# Refining a minibinder against a bacterial helix-turn-helix protein

A phenylalanine in a target loop, met by several binder side chains at once, is the most distinctive residue of this site. It belongs to a bacterial helix-turn-helix domain-containing protein, here paired with a 64-residue minibinder. All structures and binding effects described below are computed, not measured.

Target sequence: MDTKIIGSKIARVRKEKNISQAQLAEQLFISPQAVGKWERGESVPDIITLNRLAEIMGIDLNYFSENFKSIASETASSEPQAKQSYDLSPGKEKN

Starting binder: SNYEIRLLAIYAFIMWSMPTGISDPKDMSEEDAESYVESIGKKYGFSDDLIKAAKDFLISAINQ

Backbone model:
Amino acid sequence: MDTKIIGSKIARVRKEKNISQAQLAEQLFISPQAVGKWERGESVPDIITLNRLAEIMGIDLNYFSENFKSIASETASSEPQAKQSYDLSPGKEKN
Amino acid sequence: SNYEIRLLAIYAFIMWSMPTGISDPKDMSEEDAESYVESIGKKYGFSDDLIKAAKDFLISAINQ
């Protein structure tokens, strides 16, 4: 999986939540430069940070695994045919 | 929990796919699935039971 694909997924969901890179970094207790690096594909978040990012964004972990099968996502009952899959639902149904 | 199991398994898959450039779960061997889950789980202090469950989960996902 290309790091740029992961970075673009982070940027997409961040923009859908209407928050800046700096605001995301503040919630994660990291630098804005680290978020920028992820979104440019220059680095990948560690497991702890990826988990917090998913929690903050209200998204399923499978959002980051481009080709991972739906059986790995026991709670993802959304869009059985989410067209090109670049359109992730907001996923804030139980917040 | 099921969430932590999925977290470890999905992250192990991501870490496997980056250096190889391969993104199809069917191309991941069971050996790699076990090795990546074990290595990452130990690094981040996951329990042995959770590591085992995550291995089983990832192997199931790649073999479906």

That residue, target Phe68, initially contacts binder Ile10, Phe13, Pro25, Leu58 and Ala61. The binder's first helix also runs past target Ile47, Asn51 and Leu61. Every mutation is made in the binder, and each candidate is compared with the parent sequence, the best design so far.

## Tyrosine 3 to arginine, phenylalanine 57 to glutamate

This pair is predicted to strengthen binding. In the first helix, Arg3 keeps the tyrosine's hydrogen bond to target Asn51 and its contact with Leu61, adding a bond to the Asn51 backbone and a salt bridge with Glu55. In the third helix, Glu57 trades nonpolar contact with target Ile71 for hydrogen bonds to Ser70 and the backbone of Ile71 and Ala72. Either new polar network could explain the gain. This candidate becomes the parent sequence.

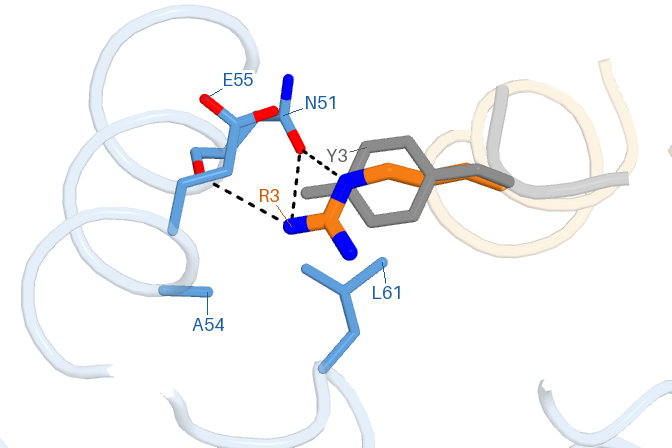
Tyrosine 3 to arginine, with the old side chain gray, the new one orange, and target Asn51, Ala54, Glu55 and Leu61 blue. Throughout, dashed lines are the polar contacts of just the one model drawn; only those that persist from model to model count as bonds in the text.

## Isoleucine 14 to arginine, isoleucine 40 to methionine

The predicted effect is strongly negative. Binder Ile14 lies against target Ile6 and Phe64, while Ile40, in the second helix, only grazes Ile47. The candidate cannot be placed reliably on the target. Burying a charge among hydrophobic residues is a plausible cause, although Met40 may contribute.

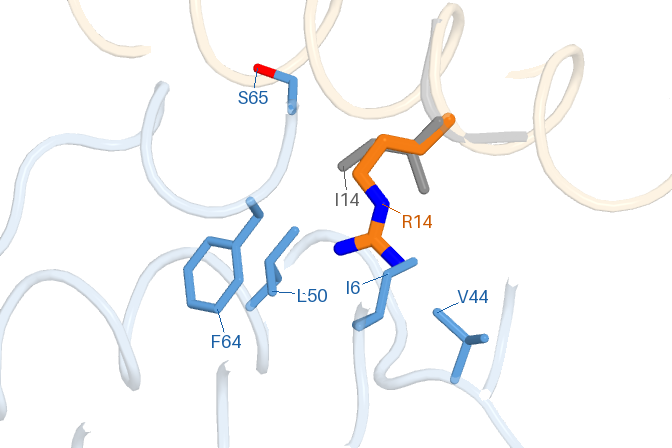
Isoleucine 14 to arginine, overlaid on the earlier pose, with target Ile6, Val44, Leu50, Phe64 and Ser65.

## Tyrosine 44 to methionine

This candidate is predicted to bind far more weakly. In the parent sequence, Tyr44 of the second helix rests against target Asp46 and Ile47. With methionine, no dependable binding arrangement emerges, suggesting that a flexible chain cannot replace the broad, hydroxyl-bearing ring.

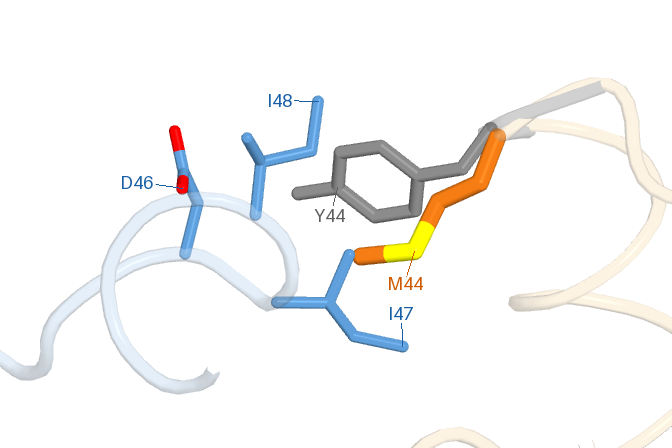
Tyrosine 44 to methionine, overlaid on the earlier pose, with target Asp46, Ile47 and Ile48.

## Methionine 18 to valine

The mutation is predicted to be tolerated, leaving binding about the same. Met18, in the first helix, reaches target Thr3, Ile6 and Val44; the shorter valine reaches only Thr3. Elsewhere, binder Ala61 gains contact with target Ile71 and Phe13 loses Ser65. The parent sequence is retained.

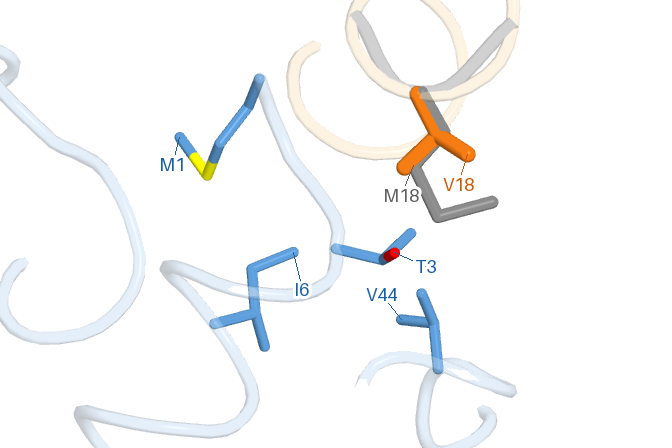
Methionine 18 to valine, with the old binder overlaid on the new pose, near target Met1, Thr3, Ile6 and Val44.

## Arginine 3 to aspartate, arginine 6 to asparagine

Together these are predicted to weaken binding severely, and the modelled placement becomes uncertain. Binder Arg3 forms a salt bridge with target Glu55, while Arg6 pairs with Asp60 and hydrogen-bonds to Ser70. Both replacements are shorter and lack positive charge, and aspartate would probably be repelled by this acidic surface.

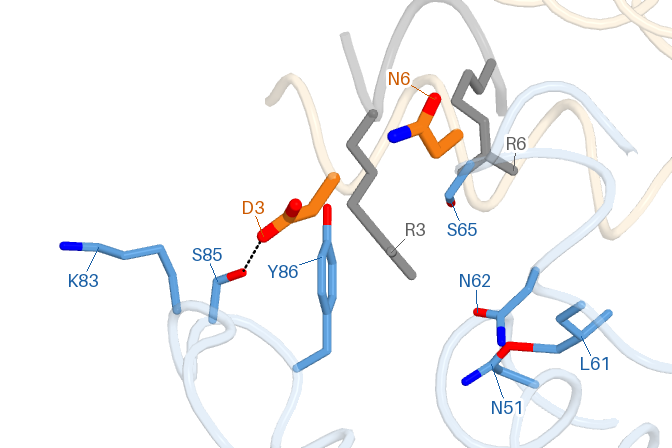
Arginine 3 to aspartate and arginine 6 to asparagine, with target Asn51, Leu61, Asn62, Ser65, Lys83, Ser85 and Tyr86.

## Leucine 58 to phenylalanine, alanine 61 to methionine

This combination is predicted to be damaging. Both original residues, in the third helix, touch target Phe68, yet neither larger replacement keeps a stable target contact. The binder shifts, its Ile10 leaving Phe68 and its Pro25 leaving Asn67. There may be too little room for the combined bulk.

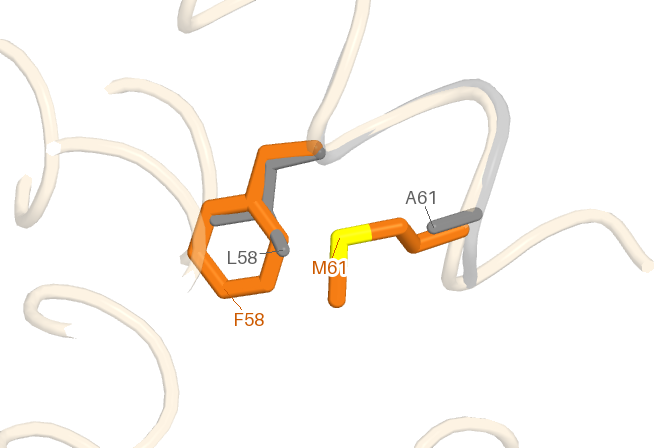
Leucine 58 to phenylalanine and alanine 61 to methionine, with the old binder overlaid on the new pose and no target residue near enough to draw.

## Glutamate 4 to leucine, phenylalanine 13 to tyrosine

The predicted effect is positive. Position 4 makes no lasting target contact before or after, and Tyr13 meets target Ser65 and Phe68 just as phenylalanine does. The contacts therefore leave the gain unexplained, and neither first-helix mutation can be credited alone. Both enter the parent sequence.

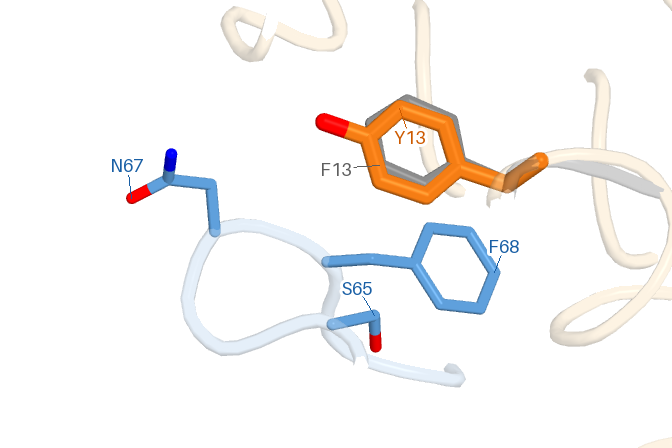
Phenylalanine 13 to tyrosine, with the old binder overlaid on the new pose, beside target Ser65, Asn67 and Phe68.

## Leucine 7 to methionine, tyrosine 44 to phenylalanine

These mutations are predicted to weaken binding greatly. Each keeps its target partners: Ile47, Asn51 and Leu61 for position 7, and Asp46 and Ile47 for position 44. However, binder Arg3 loses contact with Leu61, and Met15 with Val44. Leucine's shape or tyrosine's hydroxyl may matter, but the pair cannot distinguish them.

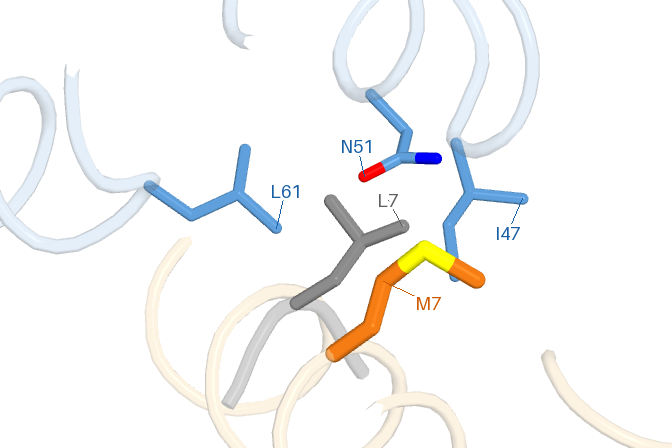
Leucine 7 to methionine, with target Ile47, Asn51 and Leu61.

## Proline 25 to glutamate

The candidate is predicted to bind more weakly. Pro25, in a binder loop, sits against target Asn67 and Phe68, whereas glutamate holds no consistent contact. Hydrogen bonds from binder Arg6 to target Ser70 and from Ile22 to Met1 also disappear. Proline's compact, rigid ring probably helps position the loop.

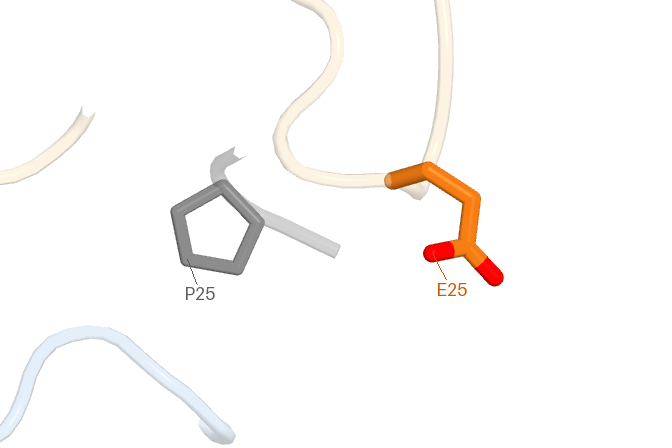
Proline 25 to glutamate, with the old binder overlaid on the new pose and no target residue within drawing range.

## Isoleucine 14 to serine

Serine is predicted to be highly damaging. Ile14 contacts target Phe64 and Ser65, but its small replacement merely brushes Ser65. Binder Met15 and Ile22 also lose contacts with target Val44 and Met1, respectively. Together with the arginine candidate, this suggests that position 14 needs hydrophobic bulk.

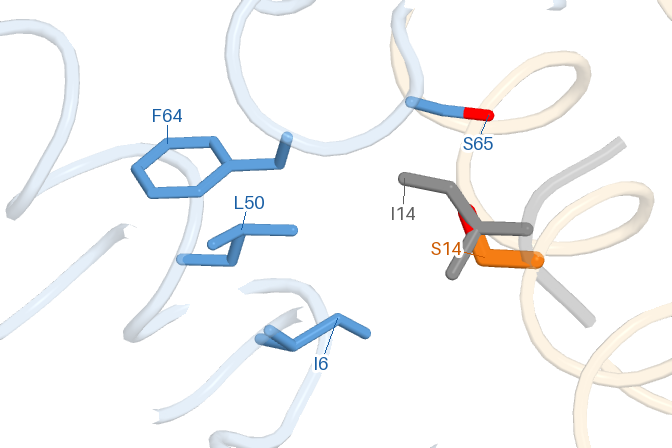
Isoleucine 14 to serine, with target Ile6, Leu50, Phe64 and Ser65.

## Leucine 8 to tyrosine

The predicted effect is large and negative. Leu8, in the first helix, scarcely reaches target Ile47, and tyrosine makes fuller contact. Yet binder Arg3 loses its hydrogen bond to the target's Asn51 backbone, and Arg6 its bond to Ser70. The ring may nudge the helix away from these polar partners.

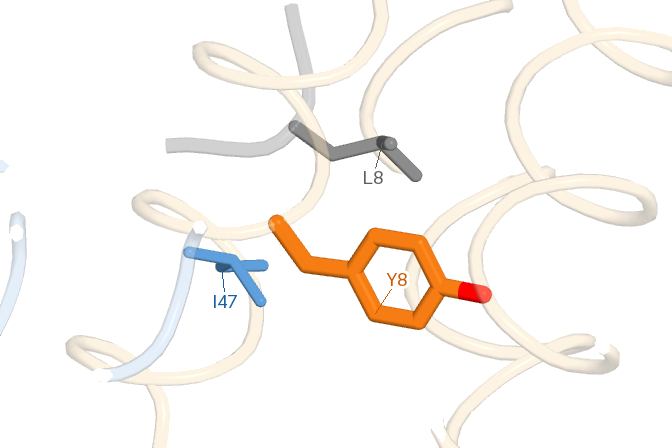
Leucine 8 to tyrosine, beside target Ile47.

## Leucine 8 to phenylalanine, alanine 9 to valine

This pair is predicted to weaken binding. Phe8, like leucine, only skims target Ile47, while Val9 turns alanine's marginal contact with Phe68 into packing against Phe68 and Ile71. The same arginine hydrogen bonds vanish as with Tyr8, and binder Ile10 loses Phe68. Added bulk again appears to disturb the helix's fit.

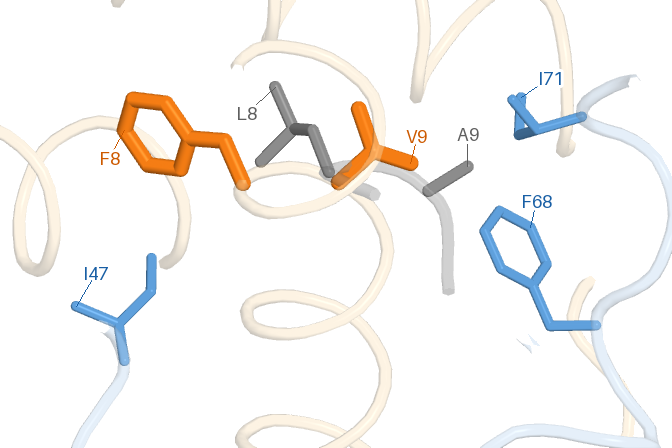
Leucine 8 to phenylalanine and alanine 9 to valine, with target Ile47, Phe68 and Ile71.

## Proline 25 to isoleucine, glutamate 57 to aspartate

Binding is predicted to be weaker. Ile25 preserves proline's contacts with target Asn67 and Phe68, but the shorter Asp57 gives up Ser70 and the Ile71 backbone bond, touching Phe68 instead. Binder Arg6 exchanges target Asp60 and Ser70 for Asn62 and Phe68. Lost reach at position 57 or lost rigidity at 25 could be responsible.

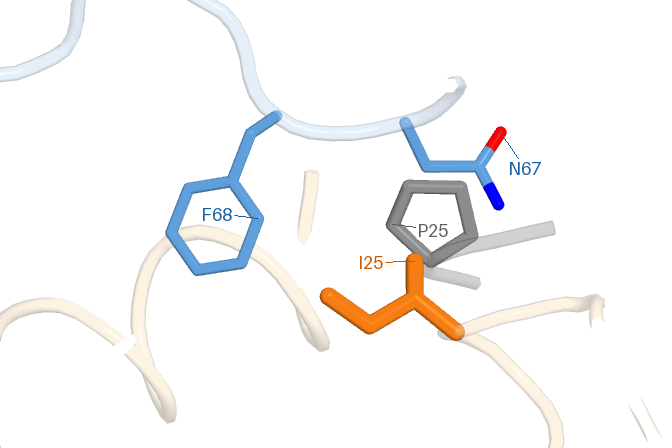
Proline 25 to isoleucine, with target Asn67 and Phe68.

## Serine 23 to proline, leucine 58 to glutamate

These mutations are predicted to be severely damaging, leaving no trustworthy model of the complex. Binder Ser23, in a loop, hydrogen-bonds to target Asn67 through both backbone and side chain, and Leu58 contacts Phe68. Proline can donate no hydrogen bond, and glutamate brings charge to a nonpolar contact; either could explain the loss.

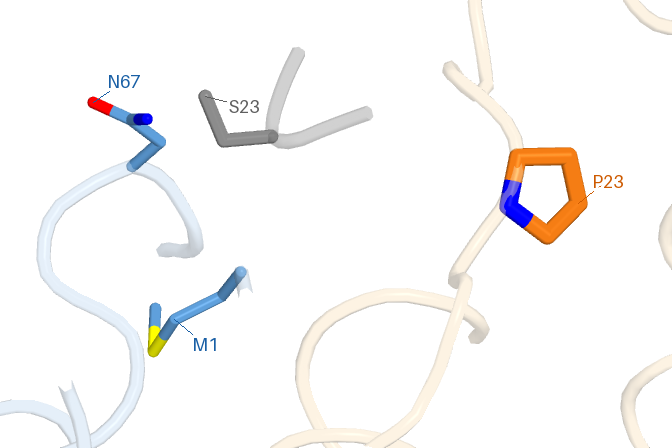
Serine 23 to proline, overlaid on the earlier pose, with target Met1 and Asn67.

## Methionine 18 to isoleucine

Isoleucine is predicted to be highly advantageous. It keeps target Thr3 and Val44 but gives up Ile6 and a backbone bond to Met1. Elsewhere, binder Asn2 gains a hydrogen bond to the target's Ser73 backbone, and Arg6 gains one to Asn62, along with contact with Ala72. Local contacts alone do not explain the gain. Isoleucine may seat the helix better by being less flexible than methionine while reaching Val44, which valine misses. This candidate becomes the parent sequence.

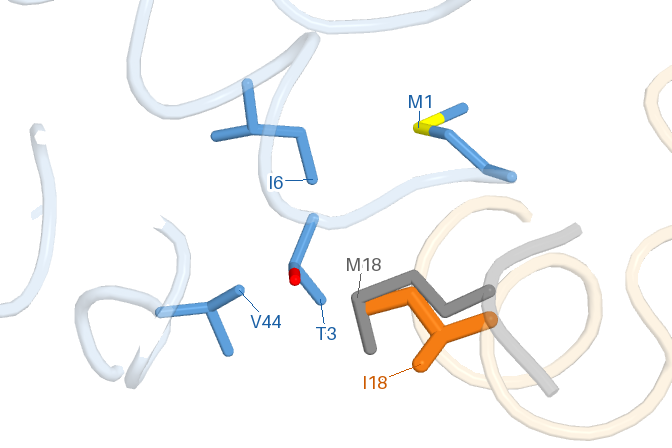
Methionine 18 to isoleucine, with target Met1, Thr3, Ile6 and Val44.

## Arginine 3 to isoleucine

The mutation is predicted to weaken binding sharply. Arg3 now hydrogen-bonds to target Asn51 and forms salt bridges with Glu55 and Glu74. Isoleucine can do neither and contacts Tyr86 instead, while binder Asn2 and Arg6 lose hydrogen bonds too. This supports an anchoring role for a long, positive side chain here.

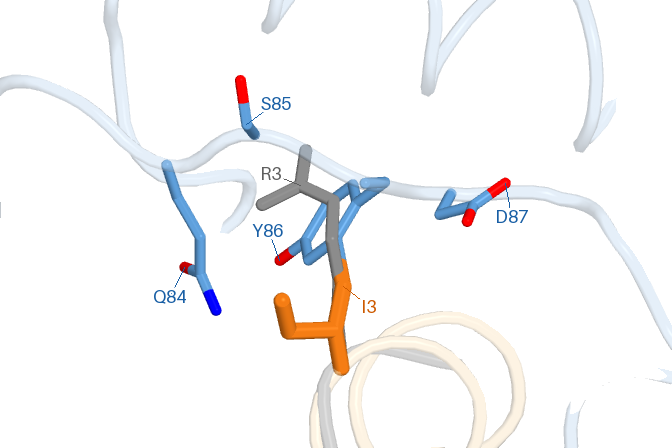
Arginine 3 to isoleucine, with the old binder overlaid on the new pose, near target Gln84, Ser85, Tyr86 and Asp87.

## The resulting design

The best design carries Arg3, Leu4, Tyr13, Ile18 and Glu57. Its interface is modelled with confidence, and it is predicted to bind far more tightly than the starting binder.

Final binder: SNRLIRLLAIYAYIMWSIPTGISDPKDMSEEDAESYVESIGKKYGFSDDLIKAAKDELISAINQ

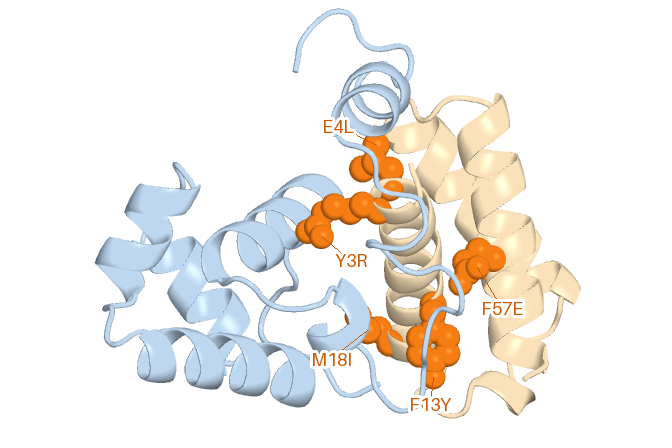
The final complex, with the target pale blue, the binder pale orange, and side chains that differ from the start as orange spheres.

## What the target asks of a binder

The predictions favor a hydrophobic center bordered by polar anchors. Binder Ile14 covers target Phe64, Ile18 meets Thr3 and Val44, and Leu7, Tyr11 and Tyr44 gather around Ile47. Target Phe68 is surrounded by binder Ile10, Tyr13, Pro25, Leu58 and Ala61. At the edges, the models favor arginines at positions 3 and 6, facing target Glu55, Asp60 and Glu74, with Ser23 bonding to Asn67 and Glu57 to the Ser70–Ala72 stretch. Several of these preferences rest on paired mutations, and Ile10 and Tyr11 remain untested.

The predictions disfavor small or charged residues at binder position 14, aromatic rings at 8, enlarging 58 and 61 together, and replacing Arg3, Pro25 or Tyr44. In these models, a new local contact is of little value when it costs the interface its existing anchors.